Scientist: The target is a cation transporter from Clostridia, possibly just one domain: MLKKIVISKLMKIKVAHSIPGRIRFKVSSLKDIPEEYMIYEKYLHQALKKLNGIESIDVNRVTGSILITYDIKKVYEEKILNWIEVIKEIGLRNLDLIEKYGESNTEYVVDTIEQQLDEAIKKLA

The starting antibody Fv is: VH: EVQLVQSGAEVKKPGSSVKVSCKASGGSFDDSIISWVRQAPGQGLEWMGGILVIVDTTNYAQKFQGRVTITADESTSTAYMELSSLRSEDTAVYYCARDRLFSNNVPPSWGQGTLVTVSS VL: NFMLTQPHSVSESPGKTVTISCTRSSGDILDFNLYWYQQRPGSAPTTVIYRYNKRPSGVPDRFSGSIDSSSNSASLTISGLKTEDEADYYCQSNGVSSLDKVFGGGTKLTVL

Backbone model:
């Protein structure tokens, strides 16, 4: 069961440092994610990589840091920030689904969210 | 710059419904957040709800939950707000407002407003 | 849930400077976008400040926005007041979802 307070803290991400090709985010609440939801990290990687030009994602739960690298010829910072906001809003839209089935039927939750992400990325062009 | 044009003023009886349109032009529609805000005579701005067009996701103020429905039609670049079970207290000017999810350099735009009068 | 608190009214003479405050009741004000709208009588609101301190094209540079983190508040400052600045002013911010908007109660600015 994921509490609203933890979810709202996870949805607050700040750019700590940005240069062409690298963005570092501060998400101090990363250490507060219950272990039963750690499996979703790989699906976050999959979600981010739907945006063409994302190269790597490094999540450091201890420091509360996410590092994204990207190809500056394919994508720019503002588009990455927008895609992250779209992912956030899709996650918020599906909070009831995640809360009810996130542990018991992870595949169903992931498939449902992935379909919505696939539809959204087509419109983000 | 996005321009928002709303449908015309309406006079309604208590218990009926009203549907106000908000047509966007001059920019992208799919990455819009369209918000609906009303203002009763002599009162402040009151947020009713909004829609994120790209994923067809809505959120409503608790006060209007169950009475308000917000939709968007991407093919016509038009958002709609429908308010049901009208009361005299719903007499107000209804505004749509648009901001973009991803742009730091585009200020929110406002429609011209739609007067809805509910008279018994 | 959170609230944005504004003074109900402020007044000042032409040529002077006025500051209108907007205090967020919970959550760090810098974690969410903040906007200022001007509404003249009988007109739709217009944006005078977006994203804390940015001015739209056509808004005079005598309008400025600022943040005070220690009081969790924003301020709209209008210098060189003109009679045309007489209007209602609203701040607005978001919750966790960008769809979830909260308006302040509004501040009536009188230019005497």
């Amino acid at each position: 069961m994921l509490k609203k307070i933890v979810i709202s803290k996870l949805m607050k991400i700040k750019v700590a440092h940005s240069i062409p090709g690298r963005i570092r985010f501060k998400v101090s609440s990363l250490k507060d994610i219950p272990e039963e939801y750690m499996i979703y990290e790989k699906y976050l990687h999959q979600a981010l990589k739907k945006l063409n030009g994302i190269e790597s994602i490094d999540v450091n739960r201890v420091t509360g840091s996410i590092l994204i690298t990207y190809d500056i010829k394919k994508v720019y910072e503002e588009k990455i920030l927008n895609w992250i906001e779209v992912i956030k809003e899709i996650g918020l839209r599906n909070l009831d689904l995640i809360e009810k089935y996130g542990e018991s039927n992870t595949e169903y939750v992931v498939d449902t969210i992935e379909q919505q992400l696939d539809e959204a990325i087509k419109k983000l062009a | 710059e996005v321009q928002l044009v709303q449908s015309g003023a309406e006079v309604k009886k208590p218990g009926s419904s009203v549907k106000v349109s908000c047509k966007a032009s001059g920019g992208s529609f799919d990455d819009s957040i369209i918000s609906w805000v009303r203002q009763a005579p002599g009162q402040g701005l009151e947020w009713m709800g909004g829609i994120l067009v790209i994923v067809d996701t809505t959120n409503y103020a608790q006060k209007f939950q169950g009475r308000v429905t917000i939709t968007a039609d991407e093919s016509t670049s038009t958002a709609y707000m429908e308010l049901s079970s009208l009361r005299s207290e719903d007499t107000a000017v209804y505004y749509c407002a648009r901001d973009r999810l991803f742009s730091n350099n585009v200020p929110p735009s406002w429609g011209q407003g739609t007067l809805v009068t509910v008279s018994s | 849930n959170f609230m944005l608190t504004q003074p109900h009214s402020v007044s000042e003479s032409p040529g002077k400077t006025v500051t209108i405050s907007c205090t967020r009741s919970s959550g760090d004000i810098l974690d969410f976008n903040l906007y200022w709208y001007q509404q003249r009588p009988g007109s739709a609101p217009t944006t005078v400040i977006y994203r804390y301190n940015k001015r739209p094209s056509g808004v005079p540079d005598r309008f400025s926005g600022s943040i005070d983190s220690s009081s969790n508040s924003a301020s709209l400052t209008i210098s060189g007041l003109k009679t045309e600045d007489e209007a209602d002013y609203y701040c607005q911010s978001n919750g966790v979802s960008s769809l979830d908007k909260v308006f302040g109660g509004g501040t009536k600015l009188t230019v005497l």

Where do they meet?

Colleague: Mainly along the target's helical stretch from Glu78 to Arg93, plus patches around Lys12 and Leu124. All structures and binding outcomes here are computed predictions, not measurements. Numbering is sequential along each chain; antibody residues are marked heavy or light, and the rest are the target's.

Scientist: Light Ser97 in CDR-L3 hydrogen-bonds to Glu89. Could S97T weaken the predicted interaction?

Colleague: Yes, it likely weakens it greatly. No reliable pose emerges, so crowding by the extra methyl in this design is only a guess.

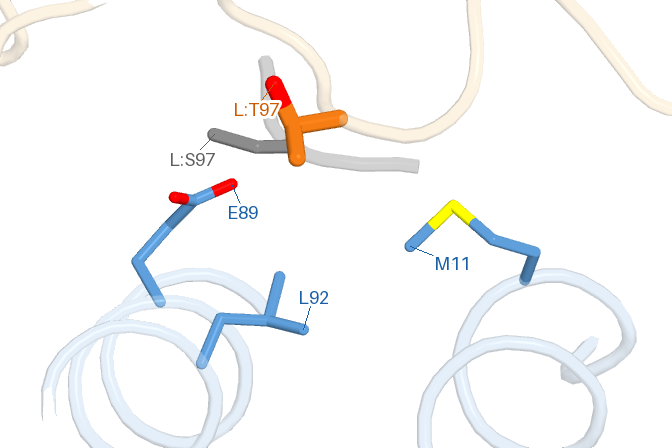
Light S97T near Met11, Glu89 and Leu92, with the old side chain gray, the new one orange and target residues blue. These views use one predicted model apiece and draw its polar contacts as dashes; the text goes by what most predictions agree on, which may be fewer bonds.

Scientist: Heavy Thr57 in CDR-H2 rests against Arg93 and hydrogen-bonds to it. Relative to the template, our best design so far, would T57D raise or lower predicted binding?

Colleague: Lower it sharply, most likely. Aspartate might seem to suit arginine, but the pose is too uncertain to explain the drop.

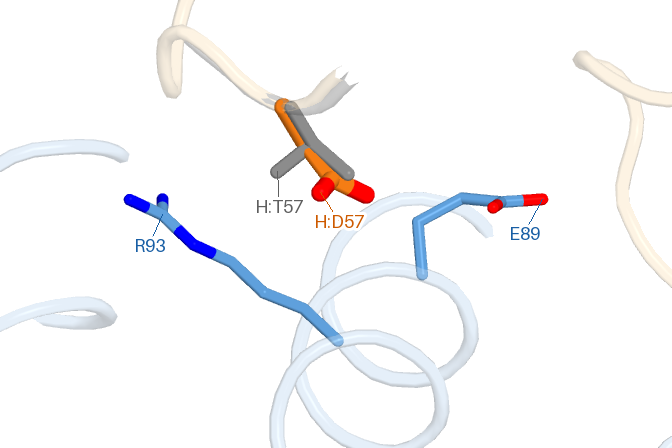
Heavy T57D overlaid on the template's pose, with target Glu89 and Arg93.

Scientist: Heavy Ile54 in CDR-H2 contacts Ala120, Lys123 and Leu124; light Phe32 in CDR-L1 has no stable partner. What's the outcome of heavy I54Q/light F32V?

Colleague: A large predicted reduction, with no dependable pose. Lost hydrophobic packing is plausible, but either mutation could be responsible.

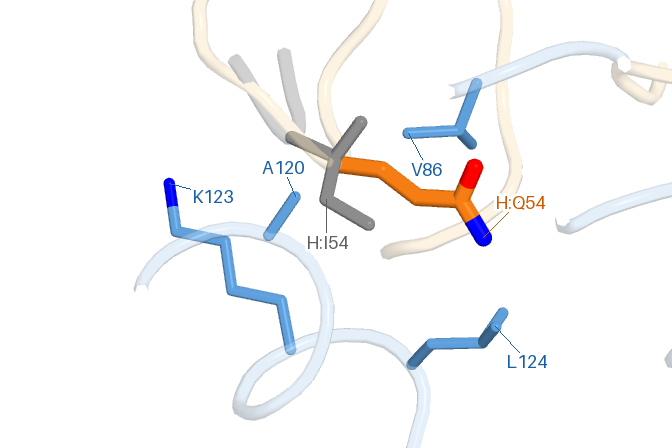
Heavy I54Q with target Val86, Ala120, Lys123 and Leu124.

Scientist: Light Val96 in CDR-L3 touches Met11 and Leu92, and its backbone bonds to Lys88. Could V96F weaken modelled binding?

Colleague: Unlikely; it should stay similar. Phenylalanine lies against Ser8 and Leu92, apparently trading one set of contacts for another.

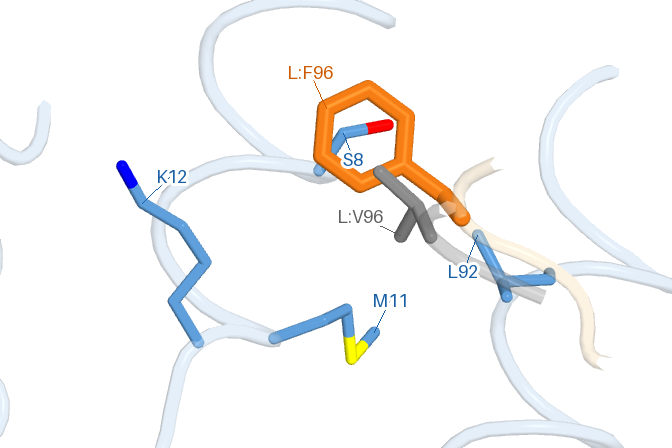
Light V96F with target Ser8, Met11, Lys12 and Leu92.

Scientist: Heavy Asp31 in CDR-H1 makes no lasting contact. Would binding be expected to rise or fall with D31I?

Colleague: Rise, most likely, and this becomes the template. Isoleucine grazes Asn82 and Leu124, while heavy Phe102 stops packing against Asn82. A nonpolar residue may suit this edge, though such faint contacts explain little.

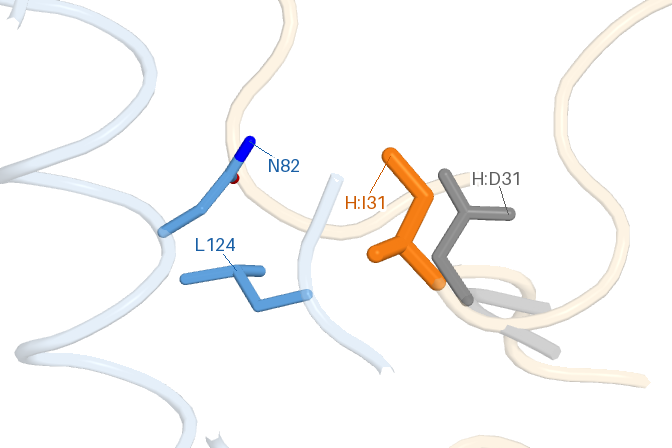
Heavy D31I with target Asn82 and Leu124.

Scientist: Heavy Phe102 in CDR-H3 sits against Leu81, its backbone bonding to Asn82, and light Ser97 bonds to Glu89. What comes of heavy F102N/light S97K?

Colleague: A steep reduction in predicted binding. Without a trustworthy pose, I can't trace it to either mutation.

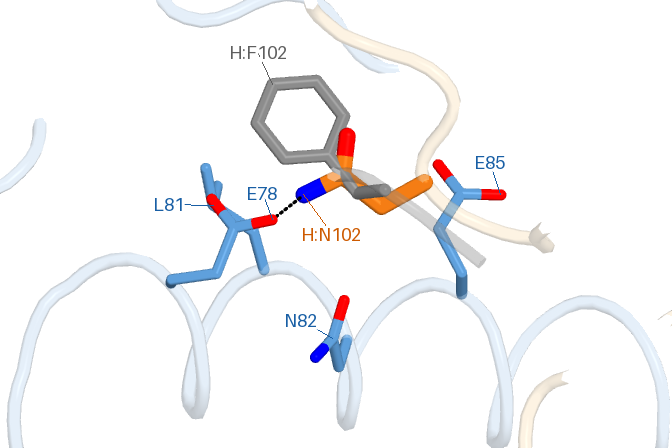
Heavy F102N with target Glu78, Leu81, Asn82 and Glu85.

Scientist: Heavy Ile54 now meets Val86, Lys123 and Leu124, and light Ser97 still holds Glu89. Could heavy I54F/light S97G weaken the modelled interaction?

Colleague: Yes, likely by a lot, and the pose is unresolved. The ring may fit poorly, and glycine removes a hydrogen-bonding hydroxyl; either could matter.

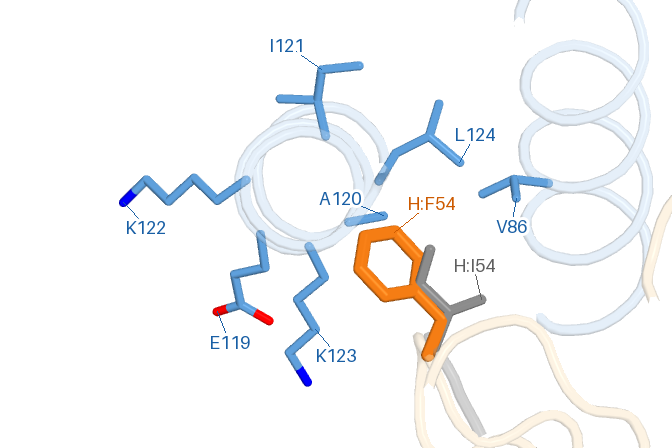
Heavy I54F overlaid on the template's pose, with target residues including Val86, Lys123 and Leu124.

Scientist: Light Asp31 in CDR-L1 forms salt bridges with Lys12 and Lys14. Would D31Y raise or lower computed binding?

Colleague: Lower it greatly, most likely. No clear placement emerges, but a bulky, uncharged ring may be a poor match for the two lysines.

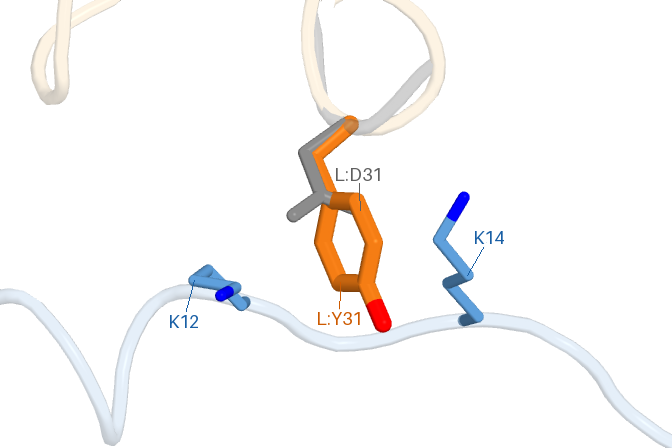
Light D31Y overlaid on the template's pose, with target Lys12 and Lys14.

Scientist: Next door, light Leu30 bonds to Lys14 through its backbone, and light Phe32 lacks a steady partner. What's the outcome of light L30E/F32Y?

Colleague: A predicted improvement, so both join the template. Light Glu30 brushes Lys14, and light Tyr32 brushes Lys12. Added charge and polarity may suit this basic patch, though neither mutation can be credited alone.

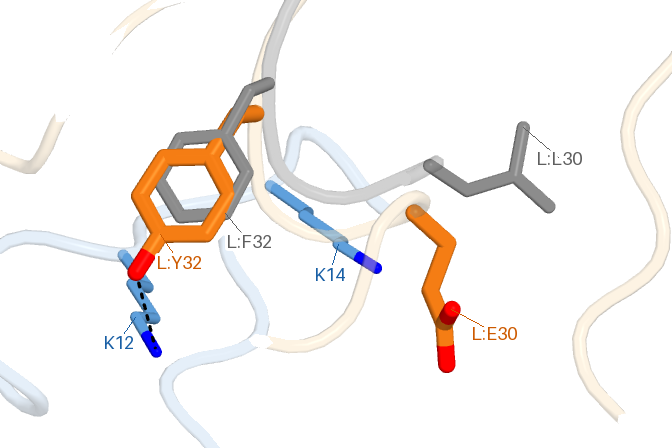
Light L30E/F32Y with target Lys12 and Lys14.

Scientist: Heavy Val55 in CDR-H2 touches Ile90, with a backbone bond to Arg93. Could V55I weaken predicted binding?

Colleague: Unlikely; it should strengthen it, and the template takes it on. Isoleucine keeps both contacts and adds packing against Glu89 and Arg93, so its extra carbon probably fills spare room.

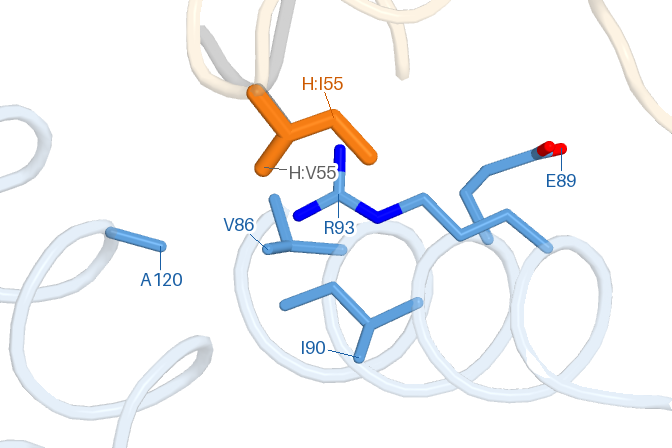
Heavy V55I with target Glu89, Ile90 and Arg93.

Scientist: Heavy Asp30 in CDR-H1 only skims Lys123. Would binding be expected to rise or fall with D30S?

Colleague: Neither, most likely, so the template stands. Serine hydrogen-bonds to the backbone of Lys123, perhaps offsetting a lost charge attraction.

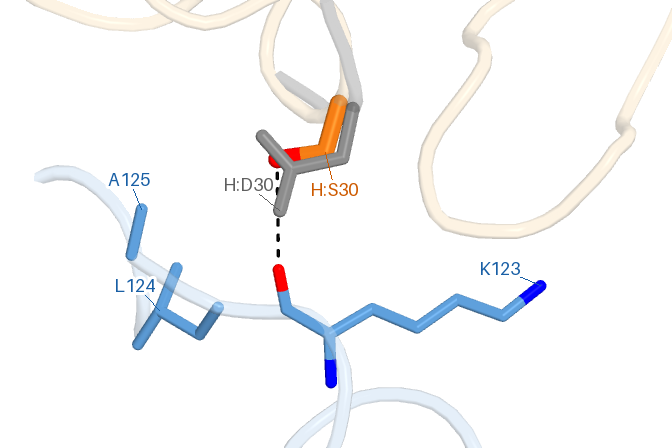
Heavy D30S with target Lys123, Leu124 and Ala125.

Scientist: Heavy Asn104 in CDR-H3 just reaches Glu78. What does N104R do to binding?

Colleague: No meaningful shift is predicted. Arginine forms a salt bridge with Glu77, which may only repay the cost of shedding water and ordering a long side chain.

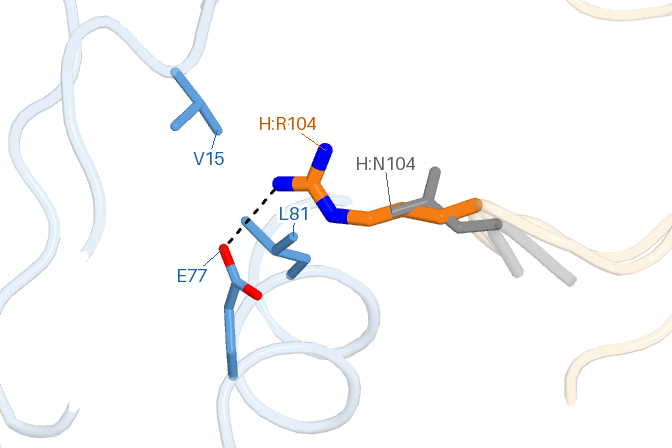
Heavy N104R with target Val15, Glu77 and Leu81.

Scientist: Heavy Asp56 in CDR-H2 grazes Arg93, and light Ser97 bonds to Glu89. Could heavy D56Y/light S97R weaken the computed interaction?

Colleague: Yes, it likely does. The tyrosine still only grazes Arg93, while the arginine bridges to Glu89 and leans on Leu92. CDR-H3 gains contacts with Glu78 and Asn82, but heavy Thr57 loses its packing against Arg93, as does light Val96 against Ser8 and Leu92. The pair may disturb its neighbours.

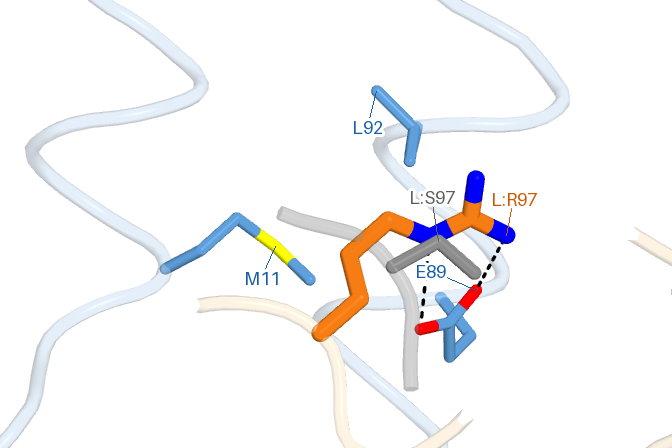
Light S97R with target Met11, Glu89 and Leu92.

Scientist: With heavy Phe102 on Leu81 and Asn82, and light Ser97 on Glu89, would heavy F102N/light S97T raise or lower predicted binding?

Colleague: Neither; it would likely stay level. Asparagine keeps Leu81 but loses the Asn82 bond, and threonine still bonds to Glu89. Heavy Leu101 gains Val86, light Tyr32 gains Met11, and light Val96 swaps Ser8 for Ile7. Light S97T alone fares far worse in the starting design, so its effect seems to depend on the template or the accompanying mutation.

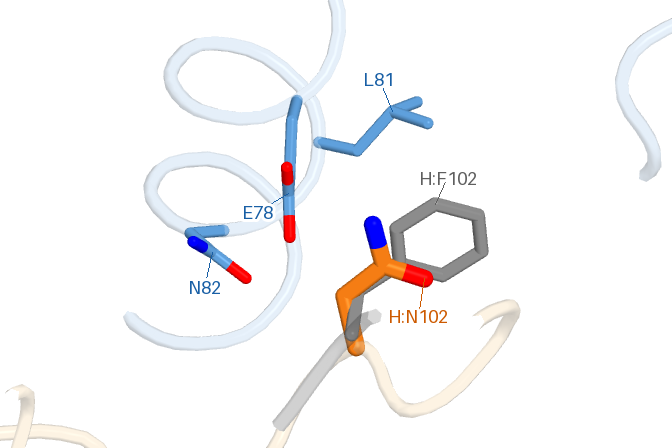
Heavy F102N with target Glu78, Leu81 and Asn82.

Scientist: Heavy Leu101 in CDR-H3 lies against Glu85. What's the outcome of L101K?

Colleague: A predicted reduction. Lysine still meets Glu85 but comes close to Lys88, and heavy Phe102 loses its bond to Asn82. Charge repulsion and that loss probably outweigh new contacts with Glu85 and Lys88 elsewhere.

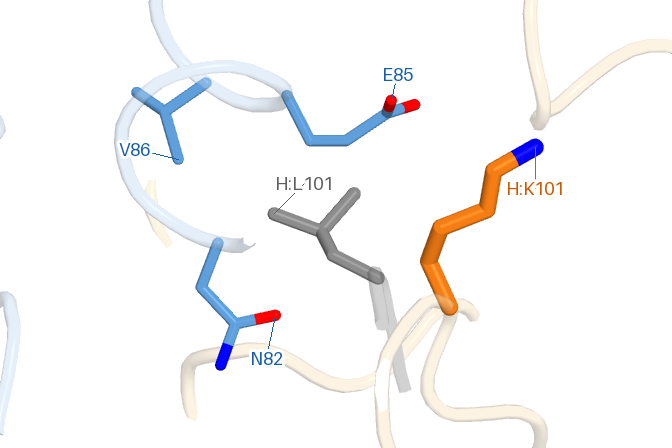
Heavy L101K with target Asn82, Glu85 and Val86.

Scientist: Heavy Leu52 in CDR-H2 contacts Glu89, and light Asp31 pairs with Lys12 and Lys14. Could heavy L52F/light D31N weaken modelled binding?

Colleague: Unlikely; this variant should stay similar. Phenylalanine reaches Val86 as well as Glu89, while asparagine gives up the salt bridges and hardly meets Lys12. Elsewhere, packing grows at Asn82 and shrinks at Arg93. Gains may balance losses, so the aspartate isn't necessarily dispensable.

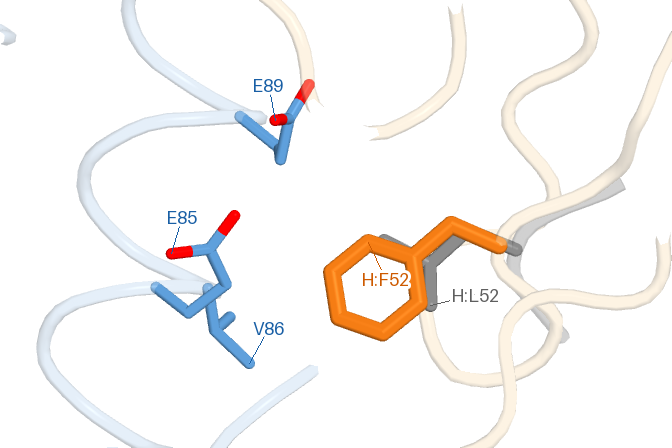
Heavy L52F with target Glu85, Val86 and Glu89.

Scientist: Light Val96 now rests on Ser8 and Leu92. Would V96L raise or lower the expected affinity?

Colleague: Neither, most likely. Leucine keeps both partners, and extra heavy-chain contacts with Asn82, Val86 and Ala125 bring no evident benefit. This position seems to accept several hydrophobic shapes.

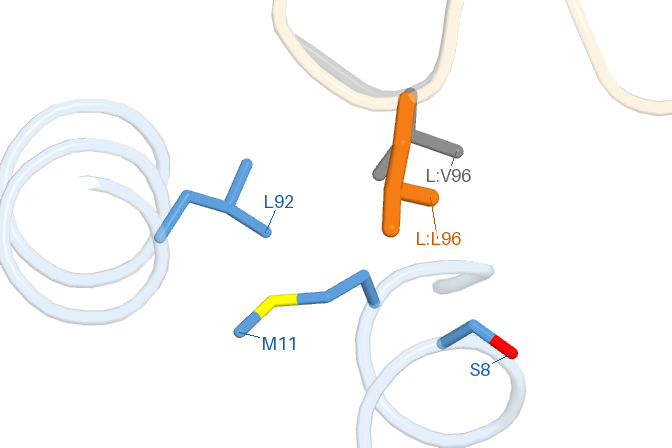
Light V96L with target Ser8, Met11 and Leu92.

Scientist: Which design ranks best overall?

Colleague: The one carrying heavy D31I/V55I and light L30E/F32Y. Its interface is confidently modelled, and it is predicted to bind far better than the start: VH: EVQLVQSGAEVKKPGSSVKVSCKASGGSFDISIISWVRQAPGQGLEWMGGILVIIDTTNYAQKFQGRVTITADESTSTAYMELSSLRSEDTAVYYCARDRLFSNNVPPSWGQGTLVTVSS VL: NFMLTQPHSVSESPGKTVTISCTRSSGDIEDYNLYWYQQRPGSAPTTVIYRYNKRPSGVPDRFSGSIDSSSNSASLTISGLKTEDEADYYCQSNGVSSLDKVFGGGTKLTVL

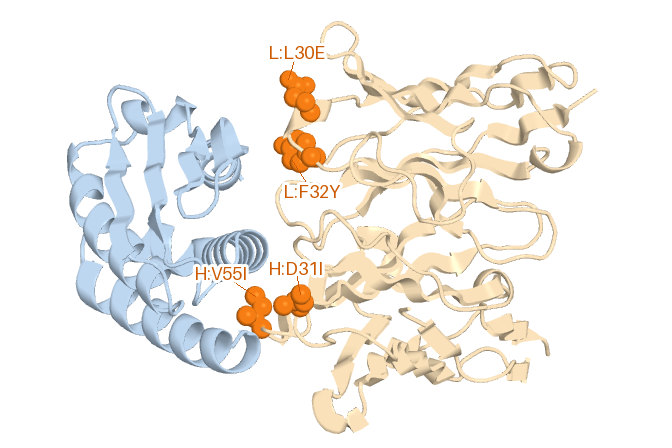
The final complex, with the target pale blue, the binder pale orange and side chains that differ from the start as orange spheres.

Scientist: So what does this target want from a binder?

Colleague: The predictions favor aliphatic side chains against its helices: isoleucines at heavy 31, 54 and 55, and leucine at heavy 101. Light 96 accepts valine, leucine or phenylalanine. They also favor small hydroxyl residues, with heavy Thr57 on Arg93 and light Ser97 on Glu89. The best design meets the target's lysines with acids: light Glu30 and Asp31, beside light Tyr32, face Lys12 and Lys14, while heavy Glu74 in the framework pairs with Lys123.

They argue against lysine at heavy 101, aspartate at heavy 57 and tyrosine at light 31. Replacing heavy Ile54 or light Ser97 looks risky, though most of that evidence comes from paired mutations. And an extra hydrogen bond or salt bridge at the rim need not improve predicted binding.